# Antibody Fv changes against a protostome SAM domain

The target is a SAM domain-containing protein from Protostomia, and the sequence shown may be just one domain of it. The binding site is mostly helices and the loops between them, with hydrophobic and charged side chains close together.

Target sequence: MHVAPAAARCAEPSQWSIEEVVQHISDTDTGLGAYLDLFRRHEIDGKAFLLLNSEMMMKYMGLKLGPVLKLCNIIEKLRARLK

Starting Fv: VH: EVQLVQSGPEVKKPGASIKVSCRASGYTFTLAVITWVRQAPGQGLEWMGWINPDTGVTNSAQKFQGRVTMTTDTSTSTAYMEVRSLRSDDTAVYYCAREEFSASTLDLEEYWGQGTLVTVSS VL: DIVMTQSPLSLPVTLGQPASISCRSSRGLEDILGNVSLNWFQQRPGQSPRRLIHNVSIRDSGVPDRFSGSGSRTDFTLKISRVEAEDVGVYYCMQSSFSPYTFGQGTKVEIK

In silico complex, binder last:
């Protein structure tokens, strides 16, 4: 377990910072590491992350279908926690 | 303030080519796609394609893929659209538009250039 | 190519009254991930187009709440709850679910 007291991730995904979003993606699927900077450049925080869809990721962020499907699954699971 | 300023109107003969420019300001050029749409006089809108300035990836209508080239120059924040082998039915106003997901508004944002009239006549 | 058919093509309206524009696609617009990318644009006389609605029902930033979009699969509607003088222009639906993106033929809204 890799947790520092000052860097502990917020329990509510909608309140995550950009770096908390990036950390969640990295923790969930290490194969997505090449795409983490795109989330920083586009300033995708928790609120924005929960709103992303496939068109946004493919067209505006330039992601290919494979990574997009993986990210959509991650986002769907996070959305399910908010219900 | 987001602005897209396009090059001025042009008159061309059939067979010539035209390169329309679209200079962007007021946002980070590489974070938004540039879409090109044309409108023949008195007619509706026709999508031509888009380009992602960060990746260079394009998506365009098949009818244009042999004659239209979309490019960007990130050092000048300028998008270009070139139409070769012009025909009279290429007479239109050509628009560029910027599309971006904005984290600040949590929504898609869009801005349009003023349009560039290209007239193709013999 | 997906054909987008608008109805009516000409829509004279009375100030303060509601207006409704229909758009039908030749195929369902749901992509592989379940998203429907149906958009509405306004073009005032002599101006560049402006997007009003994206993803069927989501208003773009700065668009008045008198504009609303609805629909599913192949049948979509733009509504203006109370028409104002500034609403004169041509309205286009556009699908961006599948390349090539395609516009409807436009609906000219004018005050009678």
């Amino acid at each position: 377990m890799h947790v520092a007291p000052a860097a502990a991730r917020c329990a509510e995904p909608s309140q995550w910072s950009i770096e908390e979003v990036v950390q969640h993606i990295s923790d969930t699927d290490t194969g997505l590491g090449a795409y983490l900077d795109l989330f920083r450049r586009h300033e995708i925080d928790g609120k924005a992350f929960l709103l992303l869809n496939s068109e946004m990721m493919m067209k505006y962020m330039g992601l290919k279908l494979g990574p997009v499907l993986k990210l959509c699954n991650i986002i769907e699971k996070l959305r399910a926690r908010l219900k | 303030e987001v602005q897209l300023v396009q090059s001025g109107p042009e008159v061309k003969k059939p067979g010539a080519s035209i390169k329309v420019s679209c200079r962007a300001s007021g946002y980070t050029f590489t974070l938004a796609v540039i879409t090109w749409v044309r409108q023949a006089p008195g007619q509706g809108l026709e999508w031509m394609g888009w380009i992602n300035p960060d990746t260079g990836v394009t998506n365009s209508a098949q009818k244009f893929q042999g004659r239209v080239t979309m490019t960007t120059d990130t050092s000048t924040s300028t998008a270009y659209m070139e139409v070769r082998s012009l025909r009279s039915d290429d007479t239109a106003v050509y628009y560029c538009a910027r599309e971006e997901f904005s984290a600040s508004t949590l929504d898609l944002e869009e801005y349009w250039g003023q349009g560039t009239l290209v007239t193709v006549s013999s | 190519d997906i054909v987008m058919t608008q109805s009516p093509l000409s829509l004279p309206v009375t100030l303060g009254q509601p207006a409704s524009i229909s758009c039908r696609s030749s195929r369902g617009l749901e992509d592989i991930l379940g998203n429907v990318s149906l958009n509405w644009f306004q073009q005032r006389p002599g101006q560049s187009p402006r997007r009003l609605i994206h993803n069927v029902s989501i208003r773009d930033s700065g668009v008045p709440d008198r504009f609303s979009g609805s629909g599913s699969r192949t049948d979509f509607t733009l509504k203006i709850s109370r028409v104002e003088a500034e609403d004169v222009g041509v309205y286009y639906c556009m699908q961006s679910s599948f390349s090539p993106y395609t516009f409807g033929q436009g609906t000219k809204v004018e005050i009678k």

The structures and binding effects described here all come from computation, not measurement. Binder residues are marked HC (heavy chain) or LC (light chain), and unmarked residues belong to the target. Numbering runs sequentially along each chain, not by an antibody scheme. Each mutant is made from and compared with the current lead, initially the starting Fv.

## LC I32L and LC N35D

In CDR-L1, LC I32 has no steady contact, while LC N35 rests against N53 and hydrogen-bonds to S54. With LC I32L and LC N35D, predicted binding gets better, and this mutant becomes the current lead.

LC L32 reaches L69, and LC D35 keeps N53 while forming a salt bridge with R79. Nearby, LC L33 settles against N53 and E76, and LC Y101 replaces LC S37 in hydrogen-bonding to E55. The charge pairing and added packing could each contribute.

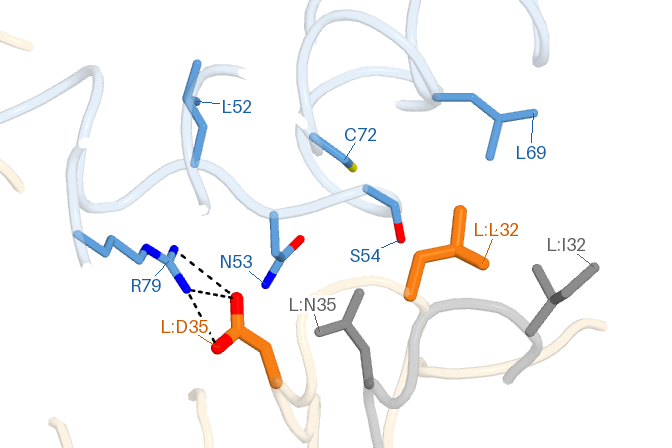
LC N35D and LC I32L near N53, S54, L69 and R79, with old side chains gray, new ones orange and target residues blue. Only one of the repeated predictions is pictured each time, with dashes for its possible hydrogen bonds; the text goes by what most predictions agree on, which may be fewer bonds.

## HC W50S and HC D54Y

In CDR-H2, HC W50 lies against K59, and HC D54 forms a salt bridge with R41. The mutant carrying HC W50S and HC D54Y is predicted to be much the weaker binder and is dropped.

It has no reliable pose. Losing either the broad indole surface or the salt bridge could be responsible.

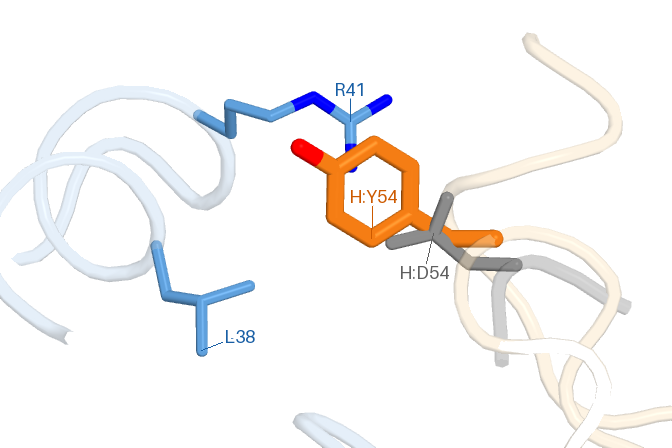
HC D54Y with target L38 and R41.

## LC L33I

LC L33 packs against N53, C72 and E76. In the prediction, LC L33I performs worse than the current lead and is not kept.

The isoleucine touches S54, L69 and C72. LC L32 loses L69, LC D35 loses its salt bridge to R79, and LC Y101 loses its hydrogen bond to E55. Isoleucine branches closer to the backbone than leucine, which probably seats CDR-L1 differently.

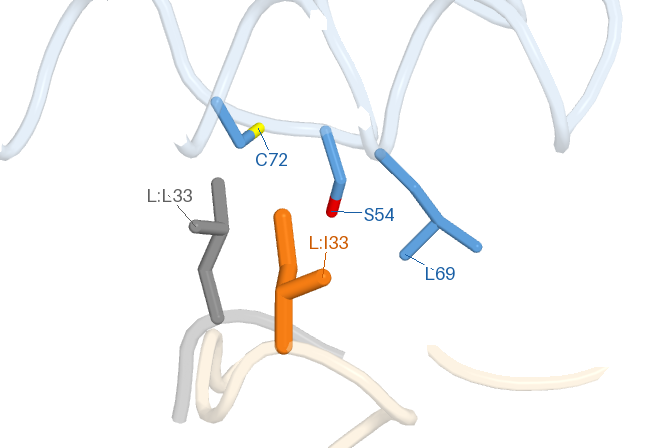
LC L33I near S54, L69 and C72, with the old binder overlaid on the new pose.

## HC L31D and LC D35S

HC L31, in CDR-H1, leans on R41 and H42, while LC D35 touches N53 and pairs with R79. Together, HC L31D and LC D35S are unfavorable for predicted binding, so the current lead stays.

HC D31 finds no steady partner, even with an arginine nearby. LC S35 retains N53 but cannot form the salt bridge. New hydrogen bonds from LC S37 and LC S96 to E55 apparently do not make up for the losses.

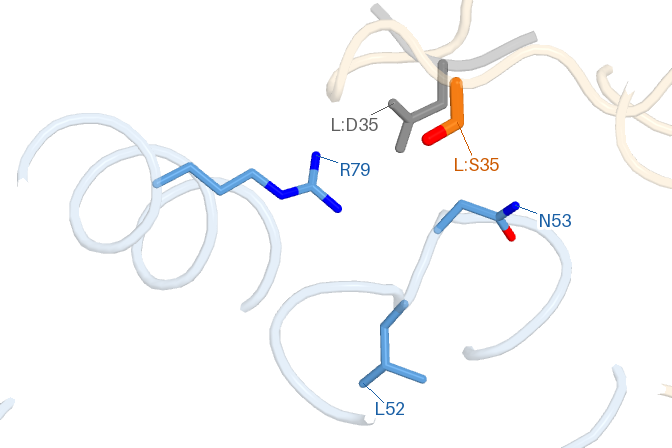
LC D35S with target L52, N53 and R79.

## HC F101W and LC Y101W

HC F101, in CDR-H3, sits on a hydrophobic patch of I44, A48 and M56. LC Y101, in CDR-L3, hydrogen-bonds to E55. When it comes to HC F101W with LC Y101W, modelled binding gets far worse, and neither is kept.

No dependable pose emerges. Tryptophan may be too large for the patch, but the light chain also loses the hydroxyl that engages E55.

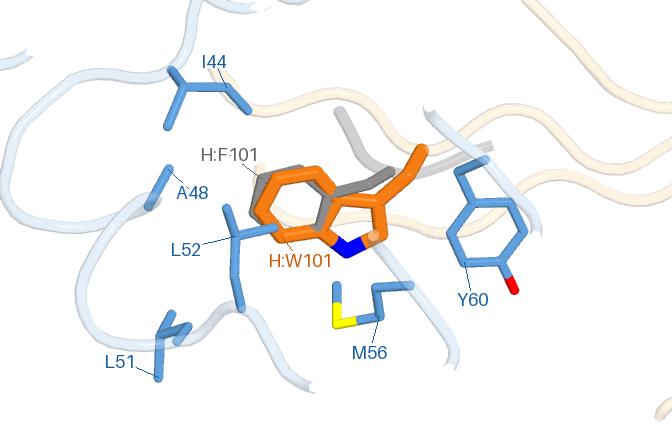
HC F101W among I44, A48, L51, M56 and Y60.

## HC E99A and LC N55V

HC E99, in CDR-H3, forms a salt bridge with K59 and both hydrogen-bonds to and packs against Y60. LC N55, in CDR-L2, only grazes N53. Built from the current lead, the mutant with HC E99A and LC N55V is computed to bind far more weakly and is discarded.

Its placement is uncertain. Removing the well-connected glutamate is the likelier cause, though neither change is tested alone.

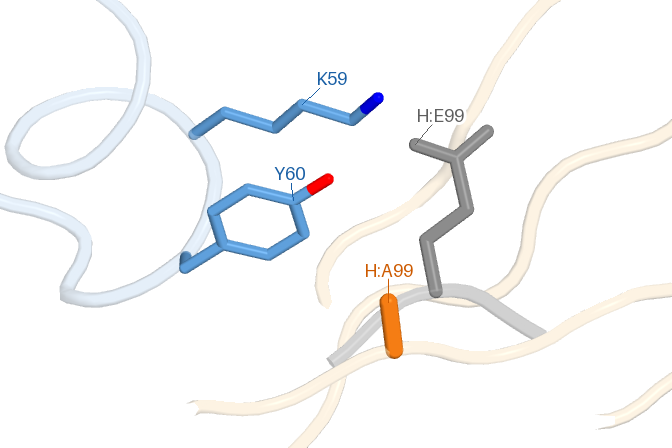
HC E99A with target K59 and Y60.

## HC L106F and LC L33I

HC L106, in CDR-H3, covers K47, A48 and L51, and LC L33 meets N53, C72 and E76. The mutant with HC L106F and LC L33I is expected to perform worse than the current lead and is set aside.

HC F106 keeps the leucine's partners. LC I33 again shifts toward L69, which LC L32 no longer touches. Since LC L33I is unfavorable alone, it could explain the result, leaving the phenylalanine's effect unknown.

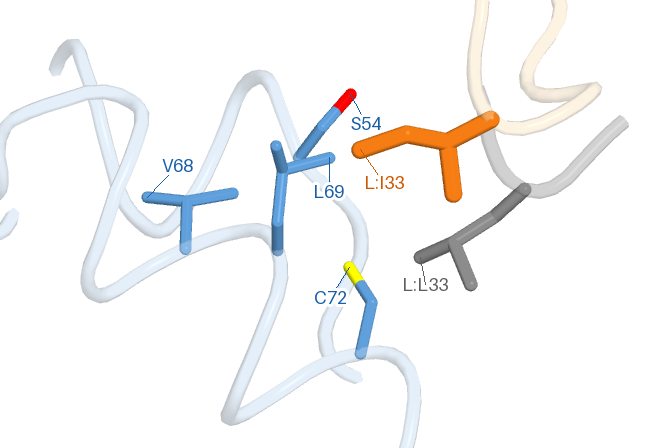
LC L33I near S54, V68, L69 and C72, with the old binder superimposed on the new pose.

## HC D54G and HC F101V

HC D54 pairs with R41, and HC F101 lies over I44, A48 and M56. Combining HC D54G with HC F101V is strongly unfavorable for computed binding, and the current lead is unchanged.

The pose cannot be trusted. Glycine offers R41 no side chain and valine is probably too short to cover the patch, so either change could be responsible.

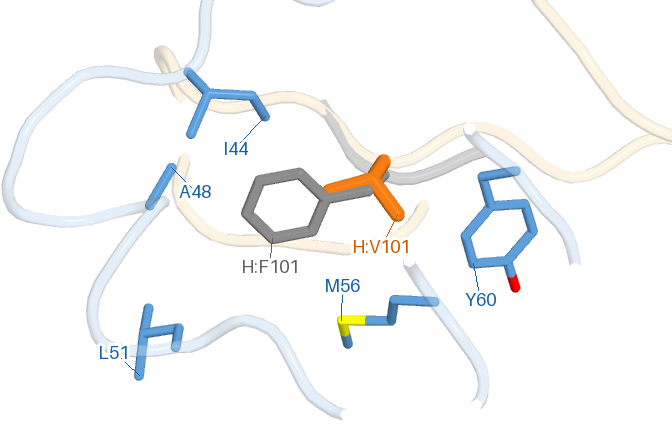
HC F101V among I44, A48, L51, M56 and Y60.

## HC E99F and HC D107E

HC E99 engages K59 and Y60, whereas HC D107, also in CDR-H3, has no lasting contact. With HC E99F and HC D107E, predicted binding gets much worse, and both are dropped.

The complex has no well-defined pose. Both small and bulky nonpolar replacements for HC E99 now accompany large losses, which suggests that its carboxylate matters, although each comes with a second change.

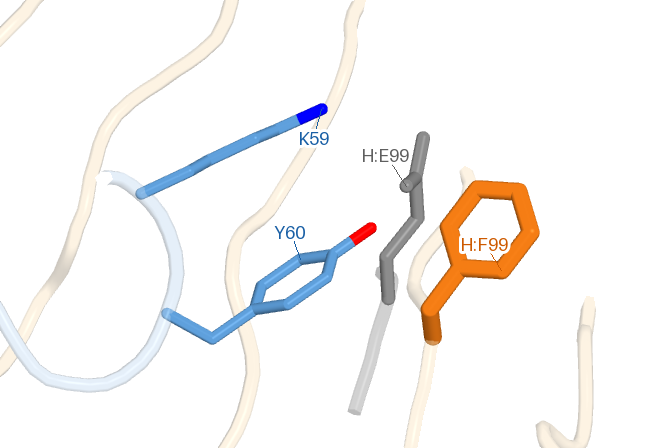
HC E99F with target K59 and Y60.

## HC N52V and HC F101W

HC N52, in CDR-H2, hydrogen-bonds to the backbone of K59 and Y60, and HC F101 occupies the hydrophobic patch. The mutant with HC N52V and HC F101W is modelled as by far the weaker binder and is not carried forward.

Again the pose is unreliable. Valine's side chain cannot make those hydrogen bonds, and tryptophan may crowd the patch. The two effects cannot be separated.

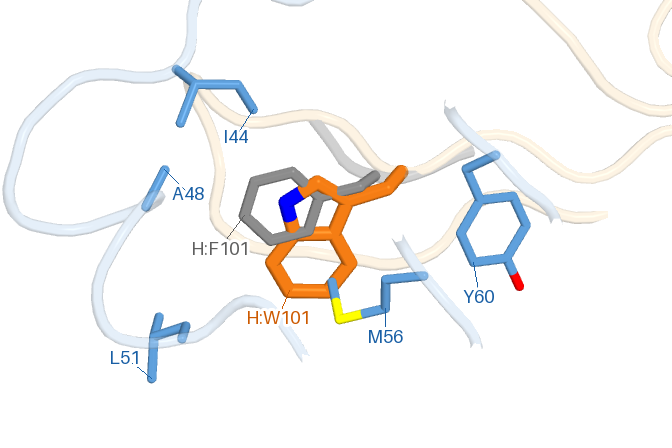
HC F101W with target I44, A48, L51, M56 and Y60.

## HC F101L

The ring of HC F101 contacts I44, A48 and M56. HC F101L is predicted to perform worse than the current lead, so phenylalanine stays.

Leucine only brushes H42, I44, L52 and Y60, and CDR-L1 loses contacts with S54 and L69. Hydrophobicity alone seems insufficient. Taken with the valine and tryptophan mutants, this suggests that the patch suits the size and flat shape of a phenyl ring.

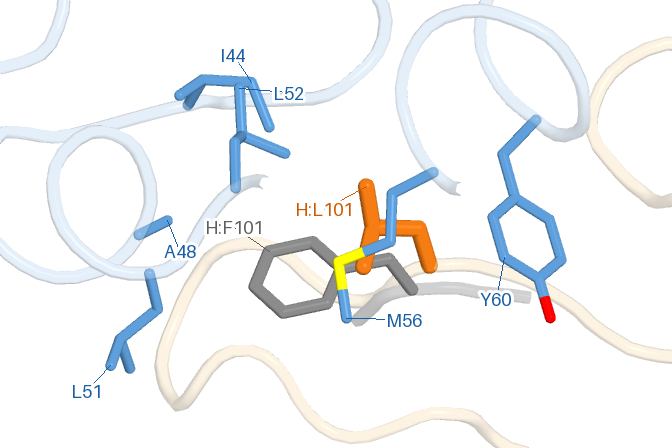
HC F101L among I44, A48, L52, M56 and Y60.

## HC D54Y

HC D54 holds its salt bridge with R41. On its own, HC D54Y is favorable for predicted binding, and this mutant becomes the current lead.

The tyrosine packs against L38 and R41. HC T30 gains a hydrogen bond to R41, HC W50 reaches M58, and HC T55 meets G62. Covering a leucine and the side of an arginine with a ring seems to be worth more than an exposed charge pair. This also points to HC W50S as the likely problem in the earlier pairing.

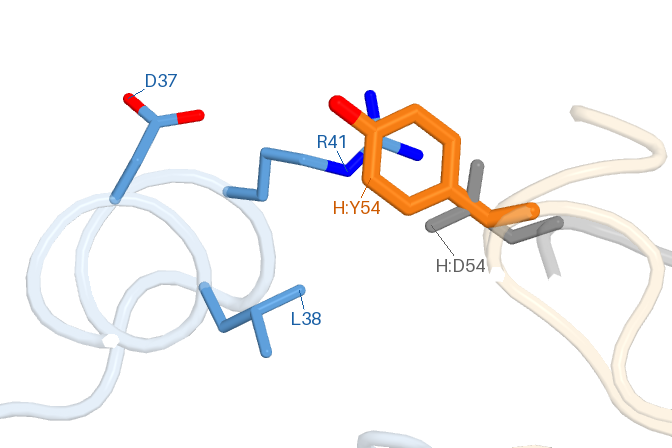
HC D54Y with target D37, L38 and R41.

## LC L33I and LC I58T

LC L33 now contacts N53, C72, I75, E76 and R79, while LC I58, in CDR-L2, has no steady partner. For LC L33I with LC I58T, computed binding gets worse, and neither is retained.

LC I33 touches only L69 and C72, and LC T58 makes no steady contact. Across the interface, HC W50 loses M58 and HC Y54 loses L38. As before, the isoleucine probably shifts how the Fv sits.

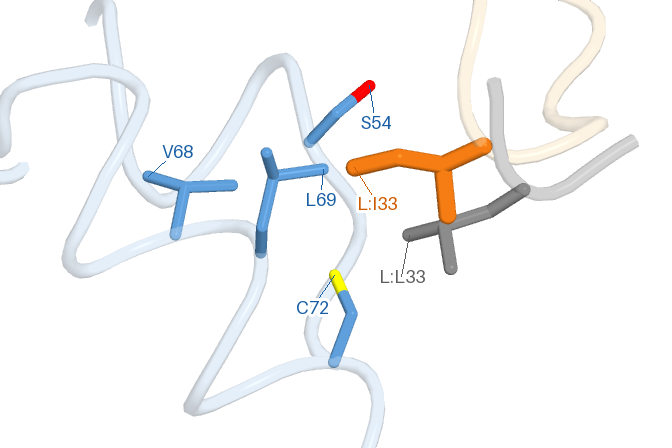
LC L33I near S54, V68, L69 and C72, with the old binder laid over the new pose.

## HC T55L and HC V57T

In CDR-H2, HC T55 rests on G62, which HC V57 barely reaches. The mutant with HC T55L and HC V57T is predicted to be the stronger binder and takes over as the current lead.

HC L55 packs against L38 and M61, while HC T57 has no steady contact. HC E99 gains a backbone hydrogen bond to Y60, though other Y60 contacts are lost. The added hydrophobic packing may help, but neither change can be credited alone.

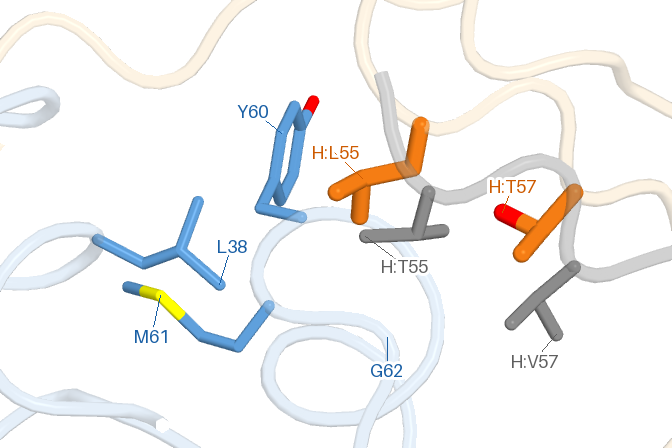
HC T55L and HC V57T near L38, Y60, M61 and G62.

## HC G56R and LC F98H

Neither HC G56, in CDR-H2, nor LC F98, in CDR-L3, contacts the target steadily. The mutant with HC G56R and LC F98H is expected to perform about on par with the current lead, which stays in place.

The new side chains find no steady partners either, which probably explains the lack of a clear effect.

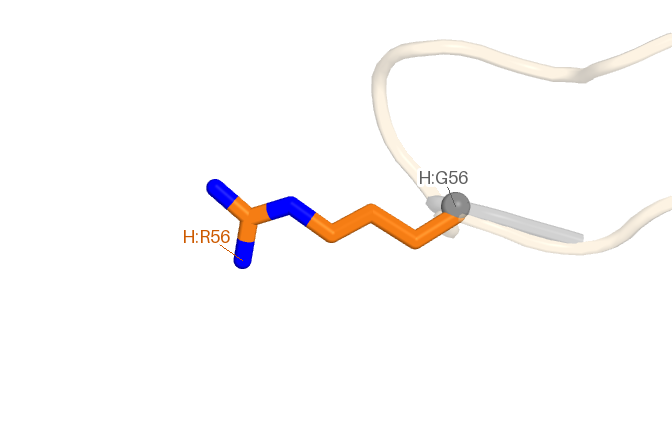
HC G56R, with no target residue close enough to draw.

## HC Y54E

HC Y54 lies against L38 and R41. HC Y54E is strongly unfavorable for modelled binding, so tyrosine stays.

The glutamate still touches both, adding a salt bridge to R41 and a hydrogen bond to H42. Meanwhile, HC T30 and HC E99 lose backbone hydrogen bonds, and HC L55 loses M61. These contacts do not readily explain so large a drop. Both acids tried here trail tyrosine, suggesting that aromatic surface matters more than charge.

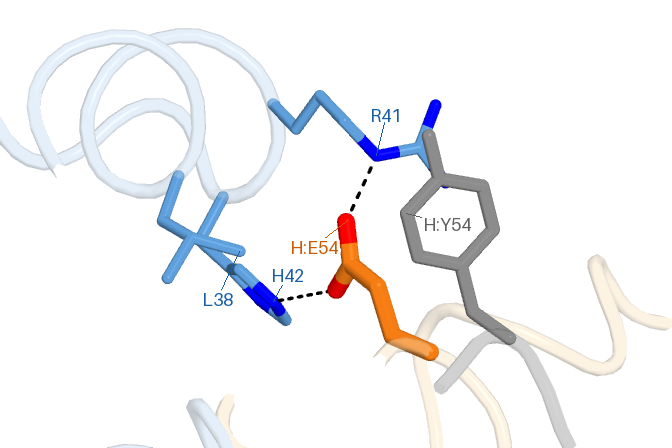
HC Y54E with target L38, R41 and H42.

## HC L55T and HC S102K

HC L55 packs against L38 and M61, and HC S102, in CDR-H3, has no steady contact. With HC L55T and HC S102K, predicted binding gets better, and both are carried forward.

The restored HC T55 returns to G62, and HC K102 has no steady partner. HC N52 regains its hydrogen bond to the Y60 backbone, HC F101 adds L52, and HC A103 adds I44, while LC D31 lets go of S54. CDR-H3 may be better seated, but the contacts do not show which change is responsible. Leucine at HC 55 is evidently not essential in these models.

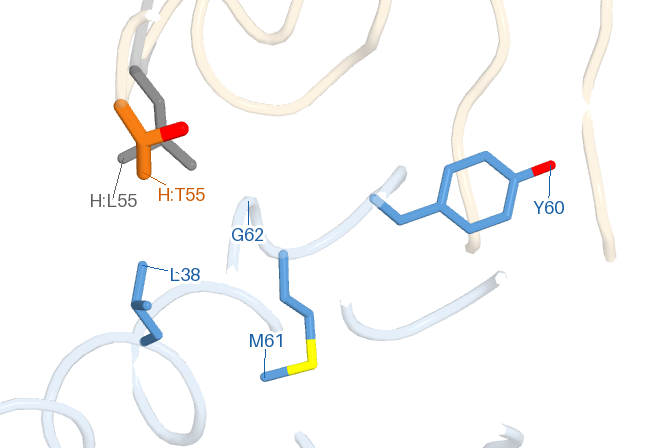
HC L55T near L38, Y60, M61 and G62.

## The final design

This last mutant is the best overall, with a confidently modelled interface and far better predicted binding than the starting Fv. It carries HC D54Y, HC V57T, HC S102K, LC I32L and LC N35D. In this model, HC T57 also hydrogen-bonds to the G62 backbone.

Final Fv: VH: EVQLVQSGPEVKKPGASIKVSCRASGYTFTLAVITWVRQAPGQGLEWMGWINPYTGTTNSAQKFQGRVTMTTDTSTSTAYMEVRSLRSDDTAVYYCAREEFKASTLDLEEYWGQGTLVTVSS VL: DIVMTQSPLSLPVTLGQPASISCRSSRGLEDLLGDVSLNWFQQRPGQSPRRLIHNVSIRDSGVPDRFSGSGSRTDFTLKISRVEAEDVGVYYCMQSSFSPYTFGQGTKVEIK

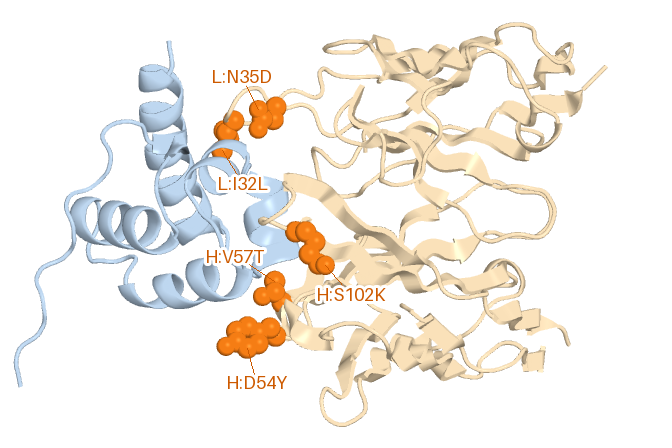
The whole final complex, with the target pale blue, the binder pale orange and side chains that differ from the start as orange spheres.

## What the target wants from a binder

The predictions favor phenylalanine at HC 101 on the patch of I44, A48, L52, M56 and Y60, with HC L106 covering K47, A48 and L51 alongside. They favor tyrosine at HC 54 against L38 and R41, and leucine at LC 33 against N53, C72, I75, E76 and R79. Single changes support the choices at HC 101, HC 54 and LC 33.

Paired changes give less direct support for tryptophan at HC 50 over M58 and K59, asparagine at HC 52 for the K59 and Y60 backbone, and leucine at HC 31 beside R41. The same holds for the acids at HC 99 and LC 35, which pair with K59 and R79, and for LC Y101, which hydrogen-bonds to E55.

The models argue against resizing HC F101, placing isoleucine at LC 33, or making HC 99 nonpolar. They also disfavor an acid at HC 54, even though it forms a salt bridge with R41.